Mutating a nanobody against ResA

The target was the thiol-disulfide oxidoreductase ResA from Pseudomonadota.

Target sequence: MLLNTPVCDFGWKAPDFALKDPDGNSFTMSECIGEKGLLLAFVCNHCPYVQAIGDRLAANTSLLISEGFGVLAVMSNDYHSVPADAPRKMKDFSQLYDFEFPYLVDENQTVGKRYGAVCTPDFFGLNSKGELQYRGR

Starting nanobody, numbered sequentially along the chain: QVQLVESGGGLVQAGGSLRLSCAASGSIDSISIMGWYRQAPGKERELVAAIIIFLDLIYYADSVKGRFTISRDNAKNTVYLQMNSLKPEDTAVYYCAAIDGKEKKYYWGQGTQVTVSS

Predicted starting complex, target first:
Amino acid sequence: MLLNTPVCDFGWKAPDFALKDPDGNSFTMSECIGEKGLLLAFVCNHCPYVQAIGDRLAANTSLLISEGFGVLAVMSNDYHSVPADAPRKMKDFSQLYDFEFPYLVDENQTVGKRYGAVCTPDFFGLNSKGELQYRGR
Amino acid sequence: QVQLVESGGGLVQAGGSLRLSCAASGSIDSISIMGWYRQAPGKERELVAAIIIFLDLIYYADSVKGRFTISRDNAKNTVYLQMNSLKPEDTAVYYCAAIDGKEKKYYWGQGTQVTVSS
């Protein structure tokens, strides 16, 4: 039951993970946490809500990075079923908006399921210790 | 051009409370982050609390978490900082900041003094 998946409580220690970007570079979530915390976003290329905020997402995440936050995005769709979300398209999407953060492929959807990310965009705000402070869309 | 007007500072005894207000006016449609910084004498300005408006996400510095609450009144374009359980270490000039995400520009208020006596 998707609605019965536990919602992360404040202070929940976010599970670590390692994923690759479309070029094959590996990123570990815990190593990307900044001095002030981490913004973790579950997004996809084809989502109209993500497309509608693309410029603002890029500008605001750039500012967050300059303030000492880390930023990561994760694509958890099965891109074999949704080709618009394929890694090549993710690279094009990042370049279109000039995203300054890694945009990672969750090949088997394991990270998305573990986080309970059921829609996009889905944002997780973590503190410097990797504990959940905010969750929203 | 954004203008920020701060109010609510003052002198308070340790354990007391104050509520700071920051009213934003002008070209505010693209303000994406509003928050509070503070600067004690001889120290660097530090981020205390912020609202990332387009994500509806709130940040607090570890030193104030659980004691301070930031909130926003969208109708008045006003951000508040409710400061409870104040300590002498909270003594500082508190500055409101607004960040225009479209122009990537910071706007600052003039600052309001908060003094917490032991």
């Amino acid at each position: 039951m998707l609605l019965n998946t536990p919602v992360c409580d404040f202070g929940w220690k976010a599970p670590d993970f390692a994923l690759k970007d479309p070029d094959g570079n590996s990123f570990t979530m815990s190593e990307c946490i900044g001095e002030k915390g981490l913004l973790l976003a579950f997004v996809c290329n084809h989502c109209p809500y993500v497309q509608a905020i693309g410029d603002r997402l890029a500008a605001n995440t750039s500012l967050l990075i300059s303030e000492g936050f880390g930023v990561l995005a994760v694509m958890s769709n099965d891109y074999h079923s949704v080709p618009a979300d394929a890694p090549r398209k993710m690279k094009d999407f990042s370049q279109l908006y000039d995203f300054e953060f890694p945009y990672l492929v969750d090949e088997n959807q394991t990270v998305g399921k573990r986080y309970g990310a059921v829609c996009t965009p889905d944002f997780f705000g973590l503190n410097s210790k990797g504990e959940l402070q905010y969750r929203g869309r | 051009q954004v203008q920020l007007v701060e109010s609510g500072g003052g002198l308070v005894q340790a354990g007391g409370s104050l509520r700071l207000s920051c009213a934003a006016s002008g070209s505010i449609d693209s303000i994406s982050i509003m928050g509070w910084y503070r600067q004690a004498p001889g120290k660097e300005r530090e981020l205390v609390a912020a609202i990332i408006i387009f994500l509806d996400l709130i940040y607090y510095a570890d030193s104030v978490k659980g004691r301070f609450t930031i909130s926003r009144d969208n109708a008045k374009n006003t951000v508040y900082l409710q400061m409870n359980s104040l300590k002498p270490e909270d003594t500082a000039v508190y500055y409101c900041a607004a960040i225009d995400g479209k122009e990537k520009k910071y706007y600052w208020g003039q600052g309001t003094q908060v003094t917490v006596s032991s």

All structures and binding changes described here were computed predictions, not measurements.

Round 1 changed the binder's aspartate 56 to phenylalanine in CDR2 and tyrosine 106 to glutamate in CDR3. Asp56 had made a backbone hydrogen bond to target Tyr134, and Tyr106 a hydrogen bond to target Glu67. The predicted verdict was an impaired binder. No reliable pose emerged, though Glu106 may have repelled the target's glutamate.

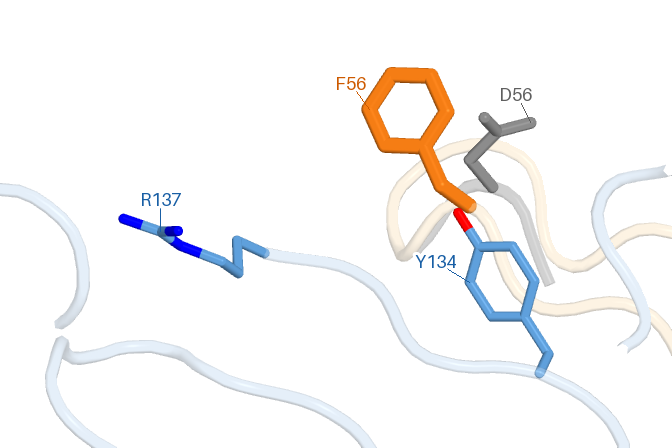
Aspartate 56 to phenylalanine near target Tyr134 and Arg137, with the old side chain gray, the new one orange and target residues blue. Only one of the repeated predictions is pictured each time, with dashes for its possible hydrogen bonds; the discussion ignores those that don't recur across predictions.

Round 2 changed isoleucine 33 to tyrosine in CDR1, where Ile33 had grazed target Asn60, Leu63 and Leu64. Of the two, the parent sequence was the better predicted binder. The variant could not be placed with confidence; perhaps the ring was too bulky beside that target helix.

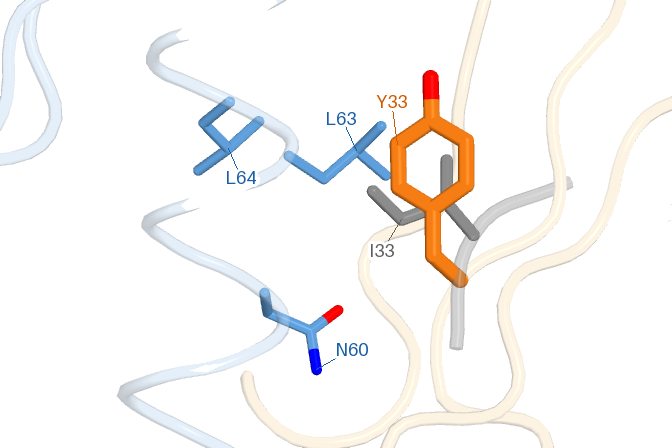
Isoleucine 33 to tyrosine, with target Asn60, Leu63 and Leu64.

Round 3 changed binder leucine 57 to methionine in CDR2 and glycine 101 to proline in CDR3. The leucine had rested on target Gly125 and Tyr134, while the glycine hardly reached target Ala59 and Leu63. The variant was predicted to perform far better and became the parent sequence. Met57 kept the same partners, Pro101 packed against target Ala59, Asn60 and Leu63, and binder Lys104 gained contact with target Leu63 and Ser66. Proline plausibly filled space and stiffened the loop, but neither mutation was tested alone.

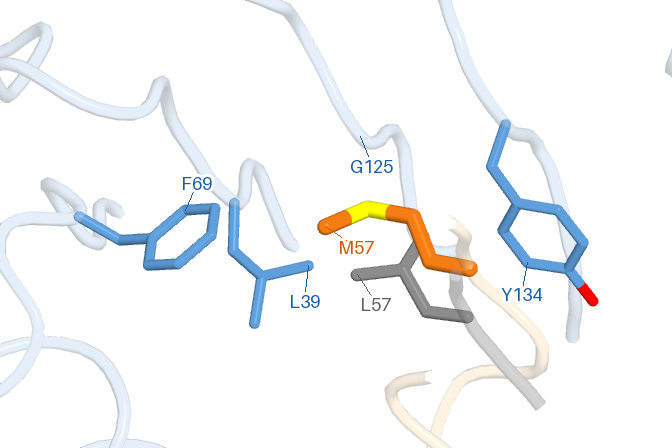
Leucine 57 to methionine, with target Leu39, Phe69, Gly125 and Tyr134.

Round 4 changed proline 101 to valine and tyrosine 106 to leucine. Both had met the target helix, the proline around Asn60 and the tyrosine at Glu67. The computed verdict was a severely impaired binder. With no dependable pose, a looser loop and a missing hydrogen bond were only possible causes.

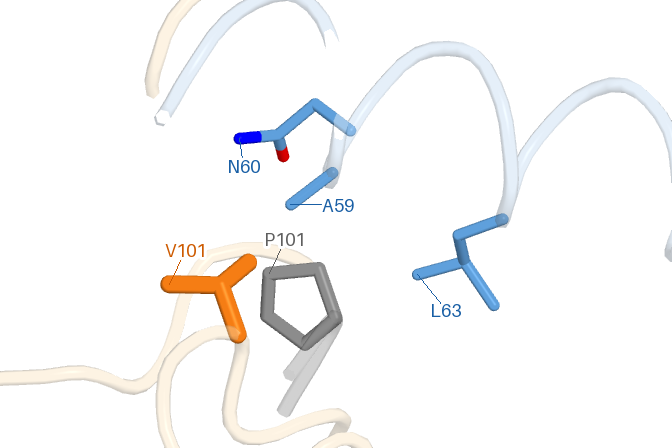
Proline 101 to valine, overlaid on the parent pose beside target Ala59, Asn60 and Leu63.

Round 5 changed aspartate 56 to glycine and proline 101 to glycine. Asp56 had touched target Tyr134, and Pro101 target Ala59, Asn60 and Leu63. Between parent and variant, the prediction favored the parent. Both glycines made only glancing contact, and binder Lys104 left target Ser66, suggesting a cost from reduced packing and more flexible loops.

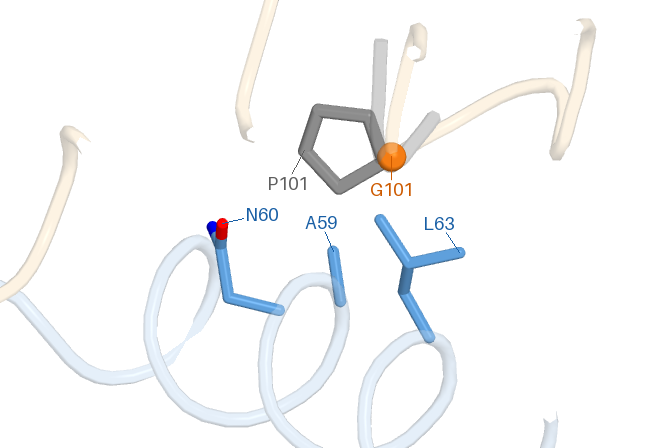
Proline 101 to glycine, with target Ala59, Asn60 and Leu63.

Round 6 changed serine 32 to arginine in CDR1 and tyrosine 59 to serine in CDR2. Ser32 had hydrogen-bonded to target Asn60, and Tyr59 had lain against target Lys36 and Phe69. The variant was predicted to perform far worse than the parent sequence. Its pose was uncertain, but arginine may have been repelled by target Arg56, and serine could hardly replace a ring.

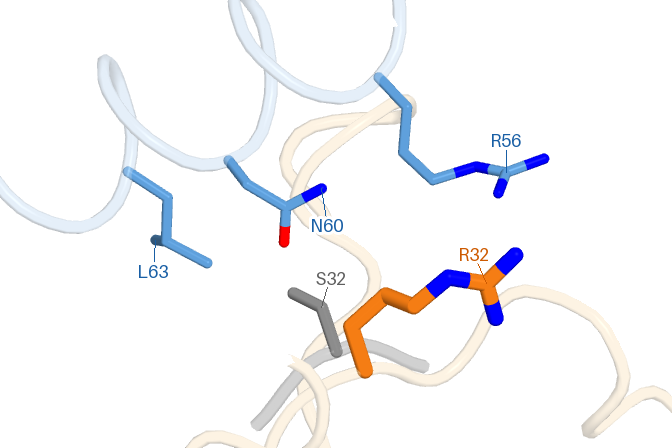
Serine 32 to arginine, overlaid on the parent pose beside target Arg56, Asn60 and Leu63.

Round 7 changed phenylalanine 54 to isoleucine and methionine 57 to tyrosine, both in CDR2. Phe54 had touched the target's Arg56, Leu57 and Asn60, and Met57 its Gly125 and Tyr134. The verdict was weaker predicted binding. Ile54 lost target Leu57, while Tyr57 took over target Leu39 from binder Leu55. Framework residues Tyr37 and Leu47 lost target Glu67 and Lys36, respectively, suggesting that the binder had shifted.

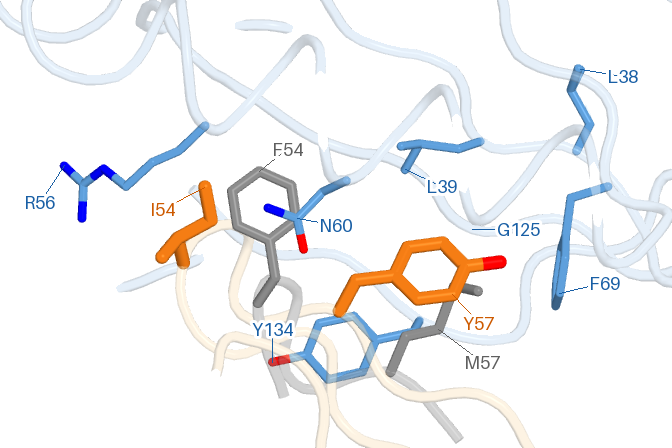
Methionine 57 to tyrosine and phenylalanine 54 to isoleucine, with target Leu39, Arg56, Asn60 and Tyr134.

Round 8 changed only tyrosine 106 to lysine, replacing a hydrogen-bond partner of target Glu67. Of the two, the parent sequence was by far the better predicted binder. Lys106 formed a salt bridge with that glutamate, but binder Lys104 lost its hold on target Ser62 and Leu63. The ring probably helped seat CDR3 in a way that a charge pair could not.

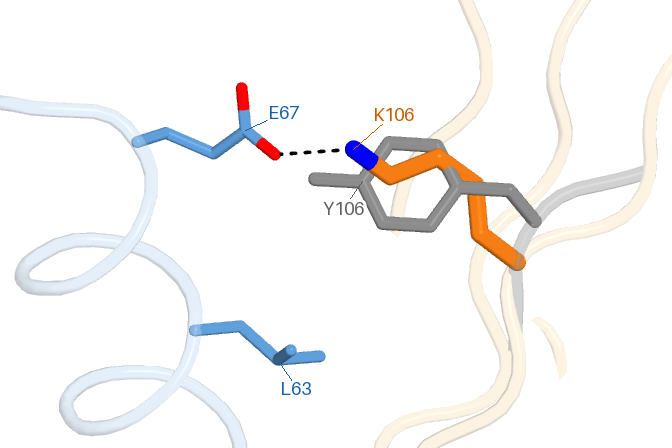
Tyrosine 106 to lysine, with target Leu63 and Glu67.

Round 9 changed tyrosine 59 to glutamate and tyrosine 106 to arginine. The first ring had contacted target Lys36 and Phe69, the second target Glu67. Against ResA, the variant's modelled performance fell far below the parent's. No trustworthy pose resulted; potentially complementary charges apparently did not make up for the rings.

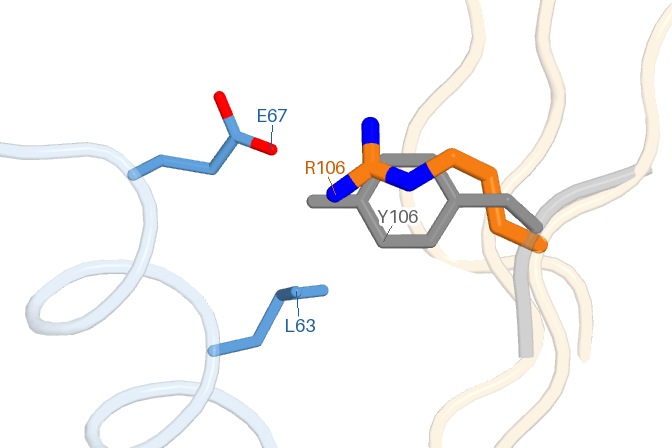
Tyrosine 106 to arginine, overlaid on the parent pose beside target Leu63 and Glu67.

Round 10 changed phenylalanine 54 to asparagine and methionine 57 to tyrosine. Phe54 had covered target Arg56, Leu57 and Asn60, and Met57 target Gly125 and Tyr134. The predicted verdict was a greatly impaired binder, with no settled pose. Since round 7 shared Tyr57, the steeper decline suggested that position 54 preferred a hydrophobic side chain.

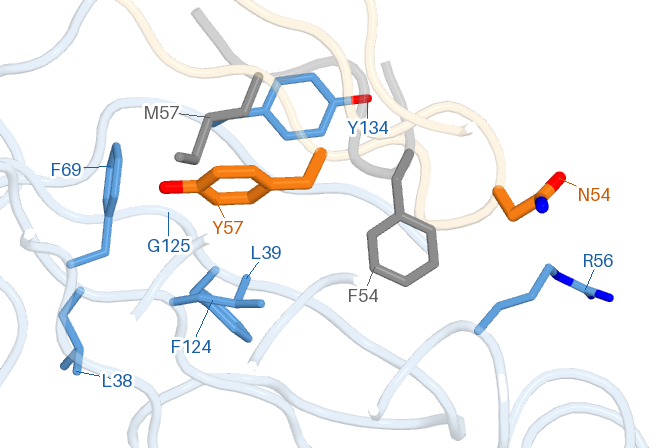
Methionine 57 to tyrosine and phenylalanine 54 to asparagine, with target Leu39, Arg56, Gly125 and Tyr134.

Round 11 changed aspartate 29 to serine and methionine 34 to leucine, CDR1 positions without consistent target contact. Of the two sequences, the variant was the better predicted binder and became the parent. Neither new residue engaged the target, and binder Asp56 and Lys104 lost packing against target Tyr134 and Ser66, respectively. The contacts did not explain the gain.

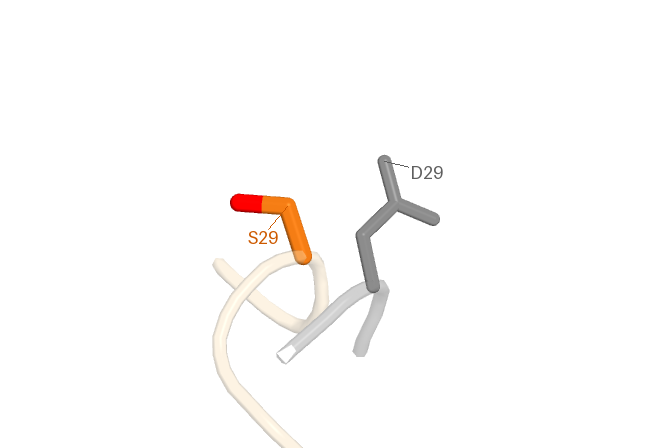
Aspartate 29 to serine, with no target residue close enough to draw.

Round 12 changed serine 32 to asparagine, at the hydrogen bond to target Asn60. The variant was predicted to perform on par with the parent sequence, which was retained. Asn32 exchanged the hydrogen bond for packing, perhaps an even trade, and binder Met57 lost target Gly125.

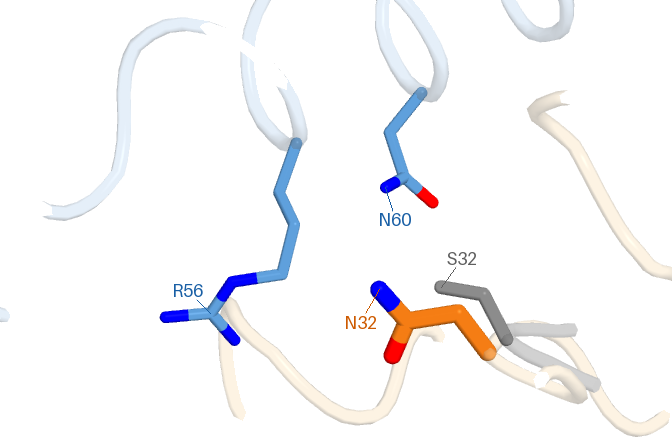
Serine 32 to asparagine, with target Arg56 and Asn60.

Round 13 changed lysine 104 to alanine and tyrosine 106 to arginine in CDR3. Both had leaned on target Leu63, and they had hydrogen-bonded to target Ser62 and Glu67, respectively. The computed verdict was a much poorer binder. Ala104 made no lasting contact, and binder Ile52, Met57 and Pro101 lost some packing. Arg106 formed a salt bridge with target Glu67, which again seemed inadequate compensation.

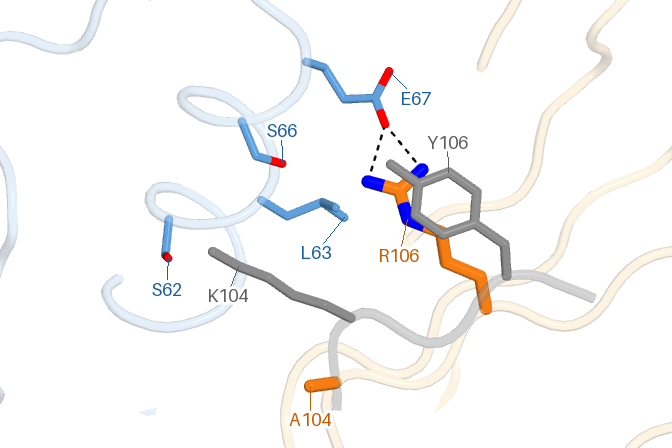
Tyrosine 106 to arginine and lysine 104 to alanine, with target Ser62, Leu63, Ser66 and Glu67.

Round 14 changed phenylalanine 54 to tryptophan and, in CDR3, isoleucine 99 to proline. Phe54 had met target Ile53, Arg56, Leu57 and Asn60, and Ile99 target Leu63. Of the pair, the parent sequence was expected to bind far better. The variant's placement was unresolved; tryptophan may have been too large, or proline may have distorted the loop.

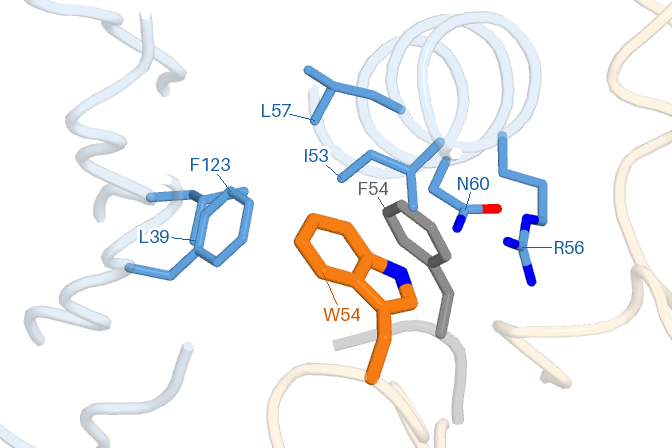
Phenylalanine 54 to tryptophan, with target Ile53, Arg56, Leu57 and Asn60.

Round 15 changed methionine 57 to serine and tyrosine 59 to serine. Met57 had touched target Gly125 and Tyr134, and Tyr59 target Lys36 and Phe69. The variant was predicted to perform far worse than its parent. It had no convincing pose, but small polar residues probably left this largely hydrophobic patch uncovered.

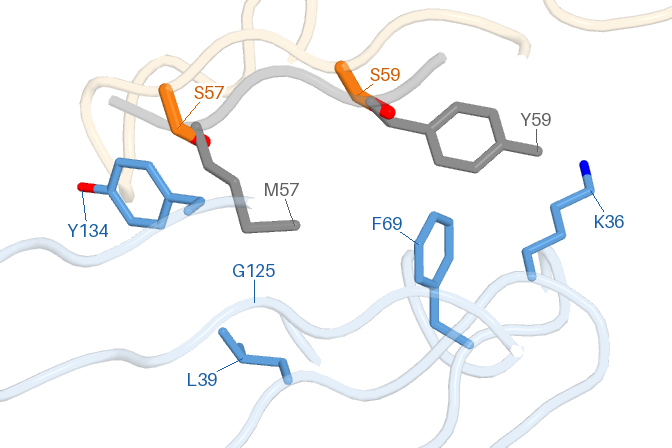
Methionine 57 and tyrosine 59 to serine, with target Lys36, Phe69, Gly125 and Tyr134.

Round 16 changed serine 32 to aspartate, replacing the hydroxyl bonded to target Asn60. The predicted verdict was an improved binder, which became the parent sequence. Asp32 kept the hydrogen bond, packed against target Arg56 and Asn60, and formed a salt bridge with that arginine. Since similarly sized asparagine had brought no gain, the charge was the likely cause.

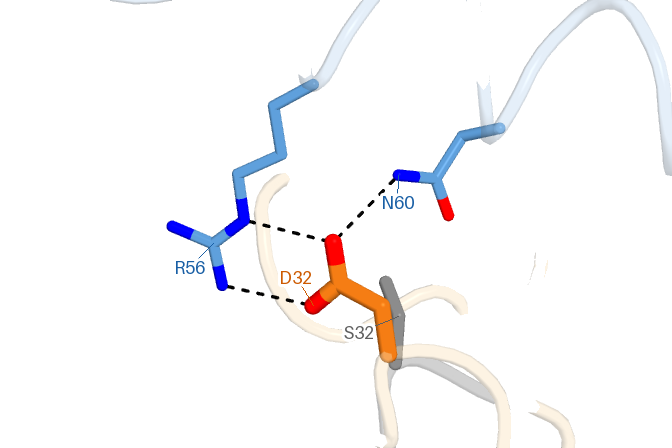
Serine 32 to aspartate, with target Arg56 and Asn60.

Round 17 changed methionine 57 to phenylalanine, where Met57 had rested on target Tyr134. Of the two, the better modelled binder was the parent sequence. Phe57 additionally reached target Leu39 and Gly125, but binder Leu55 lost that leucine, as in round 7. A ring here may have crowded its neighbor.

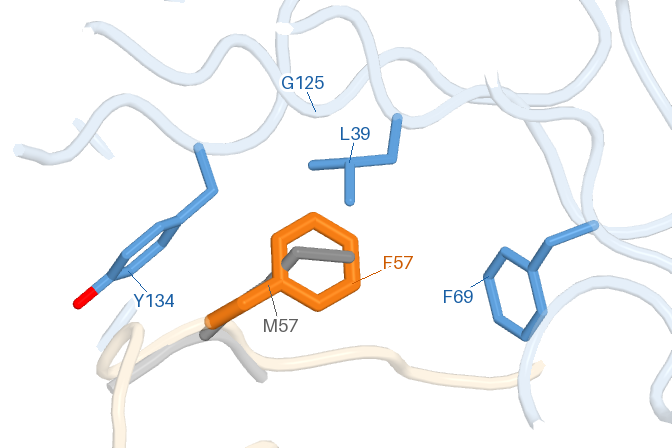
Methionine 57 to phenylalanine, with target Leu39, Phe69, Gly125 and Tyr134.

Round 18 changed leucine 55 to isoleucine and tyrosine 59 to leucine in CDR2. Leu55 had touched target Leu39 and Phe123, with a backbone hydrogen bond to target Tyr134; Tyr59 had spanned target Lys36 and Phe69. The variant was predicted to perform worse than the parent sequence. Ile55 kept only target Phe123, and Leu59 only target Phe69, while framework Leu47 and Lys65 lost target Lys36 and Gln133. Shape and reach seemed to matter beyond hydrophobicity.

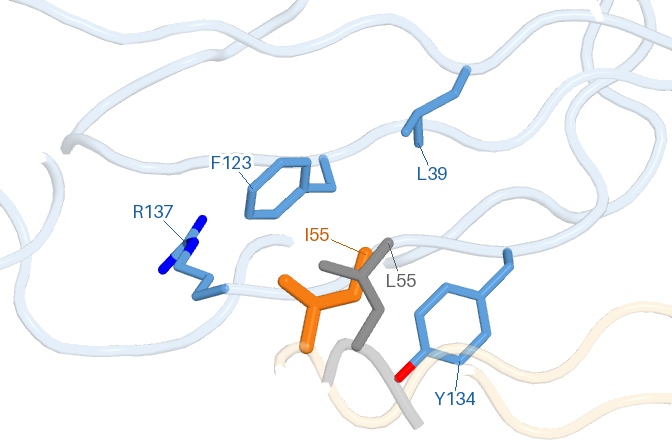
Leucine 55 to isoleucine, with target Leu39, Phe123, Tyr134 and Arg137.

The best design came from round 16 and carried Ser29, Asp32, Leu34, Met57 and Pro101. It had a confidently modelled interface and was predicted to bind far better than the starting nanobody.

Final sequence: QVQLVESGGGLVQAGGSLRLSCAASGSISSIDILGWYRQAPGKERELVAAIIIFLDMIYYADSVKGRFTISRDNAKNTVYLQMNSLKPEDTAVYYCAAIDPKEKKYYWGQGTQVTVSS

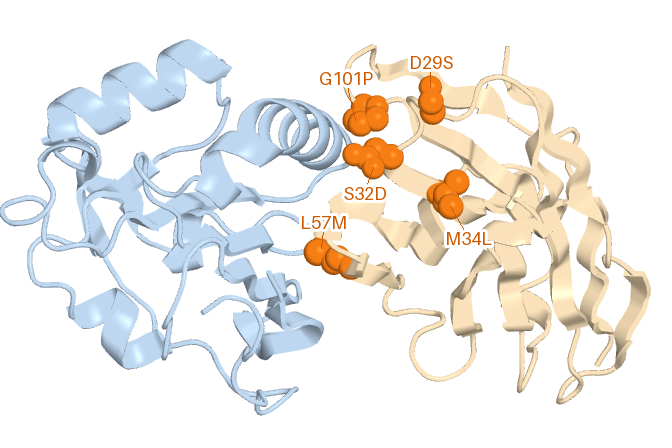
The final complex, with the target pale blue, the binder pale orange and the mutated side chains as orange spheres.

Overall, the predictions favored close packing along the target surface from Arg56 to Glu67. On the binder, that meant an acidic residue at 32, phenylalanine at 54, and a CDR3 with Ile99, Pro101, Lys104 and Tyr106 gathered around target Leu63. Across target Leu39, Phe69, Phe123 and Tyr134, they favored leucine at 55, flexible methionine at 57 and tyrosine at 59, supported by framework contacts nearby. Ser29 and Leu34 helped as a pair, for unexplained reasons.

The predictions disfavored tyrosine at 33, aromatic rings at 57, and trading Tyr106 for a charge, even when a salt bridge formed. Small or polar replacements at 54, 57 and 59 also fared poorly, although that evidence, like the evidence for 55, 99, 101 and 104, came only from paired mutations.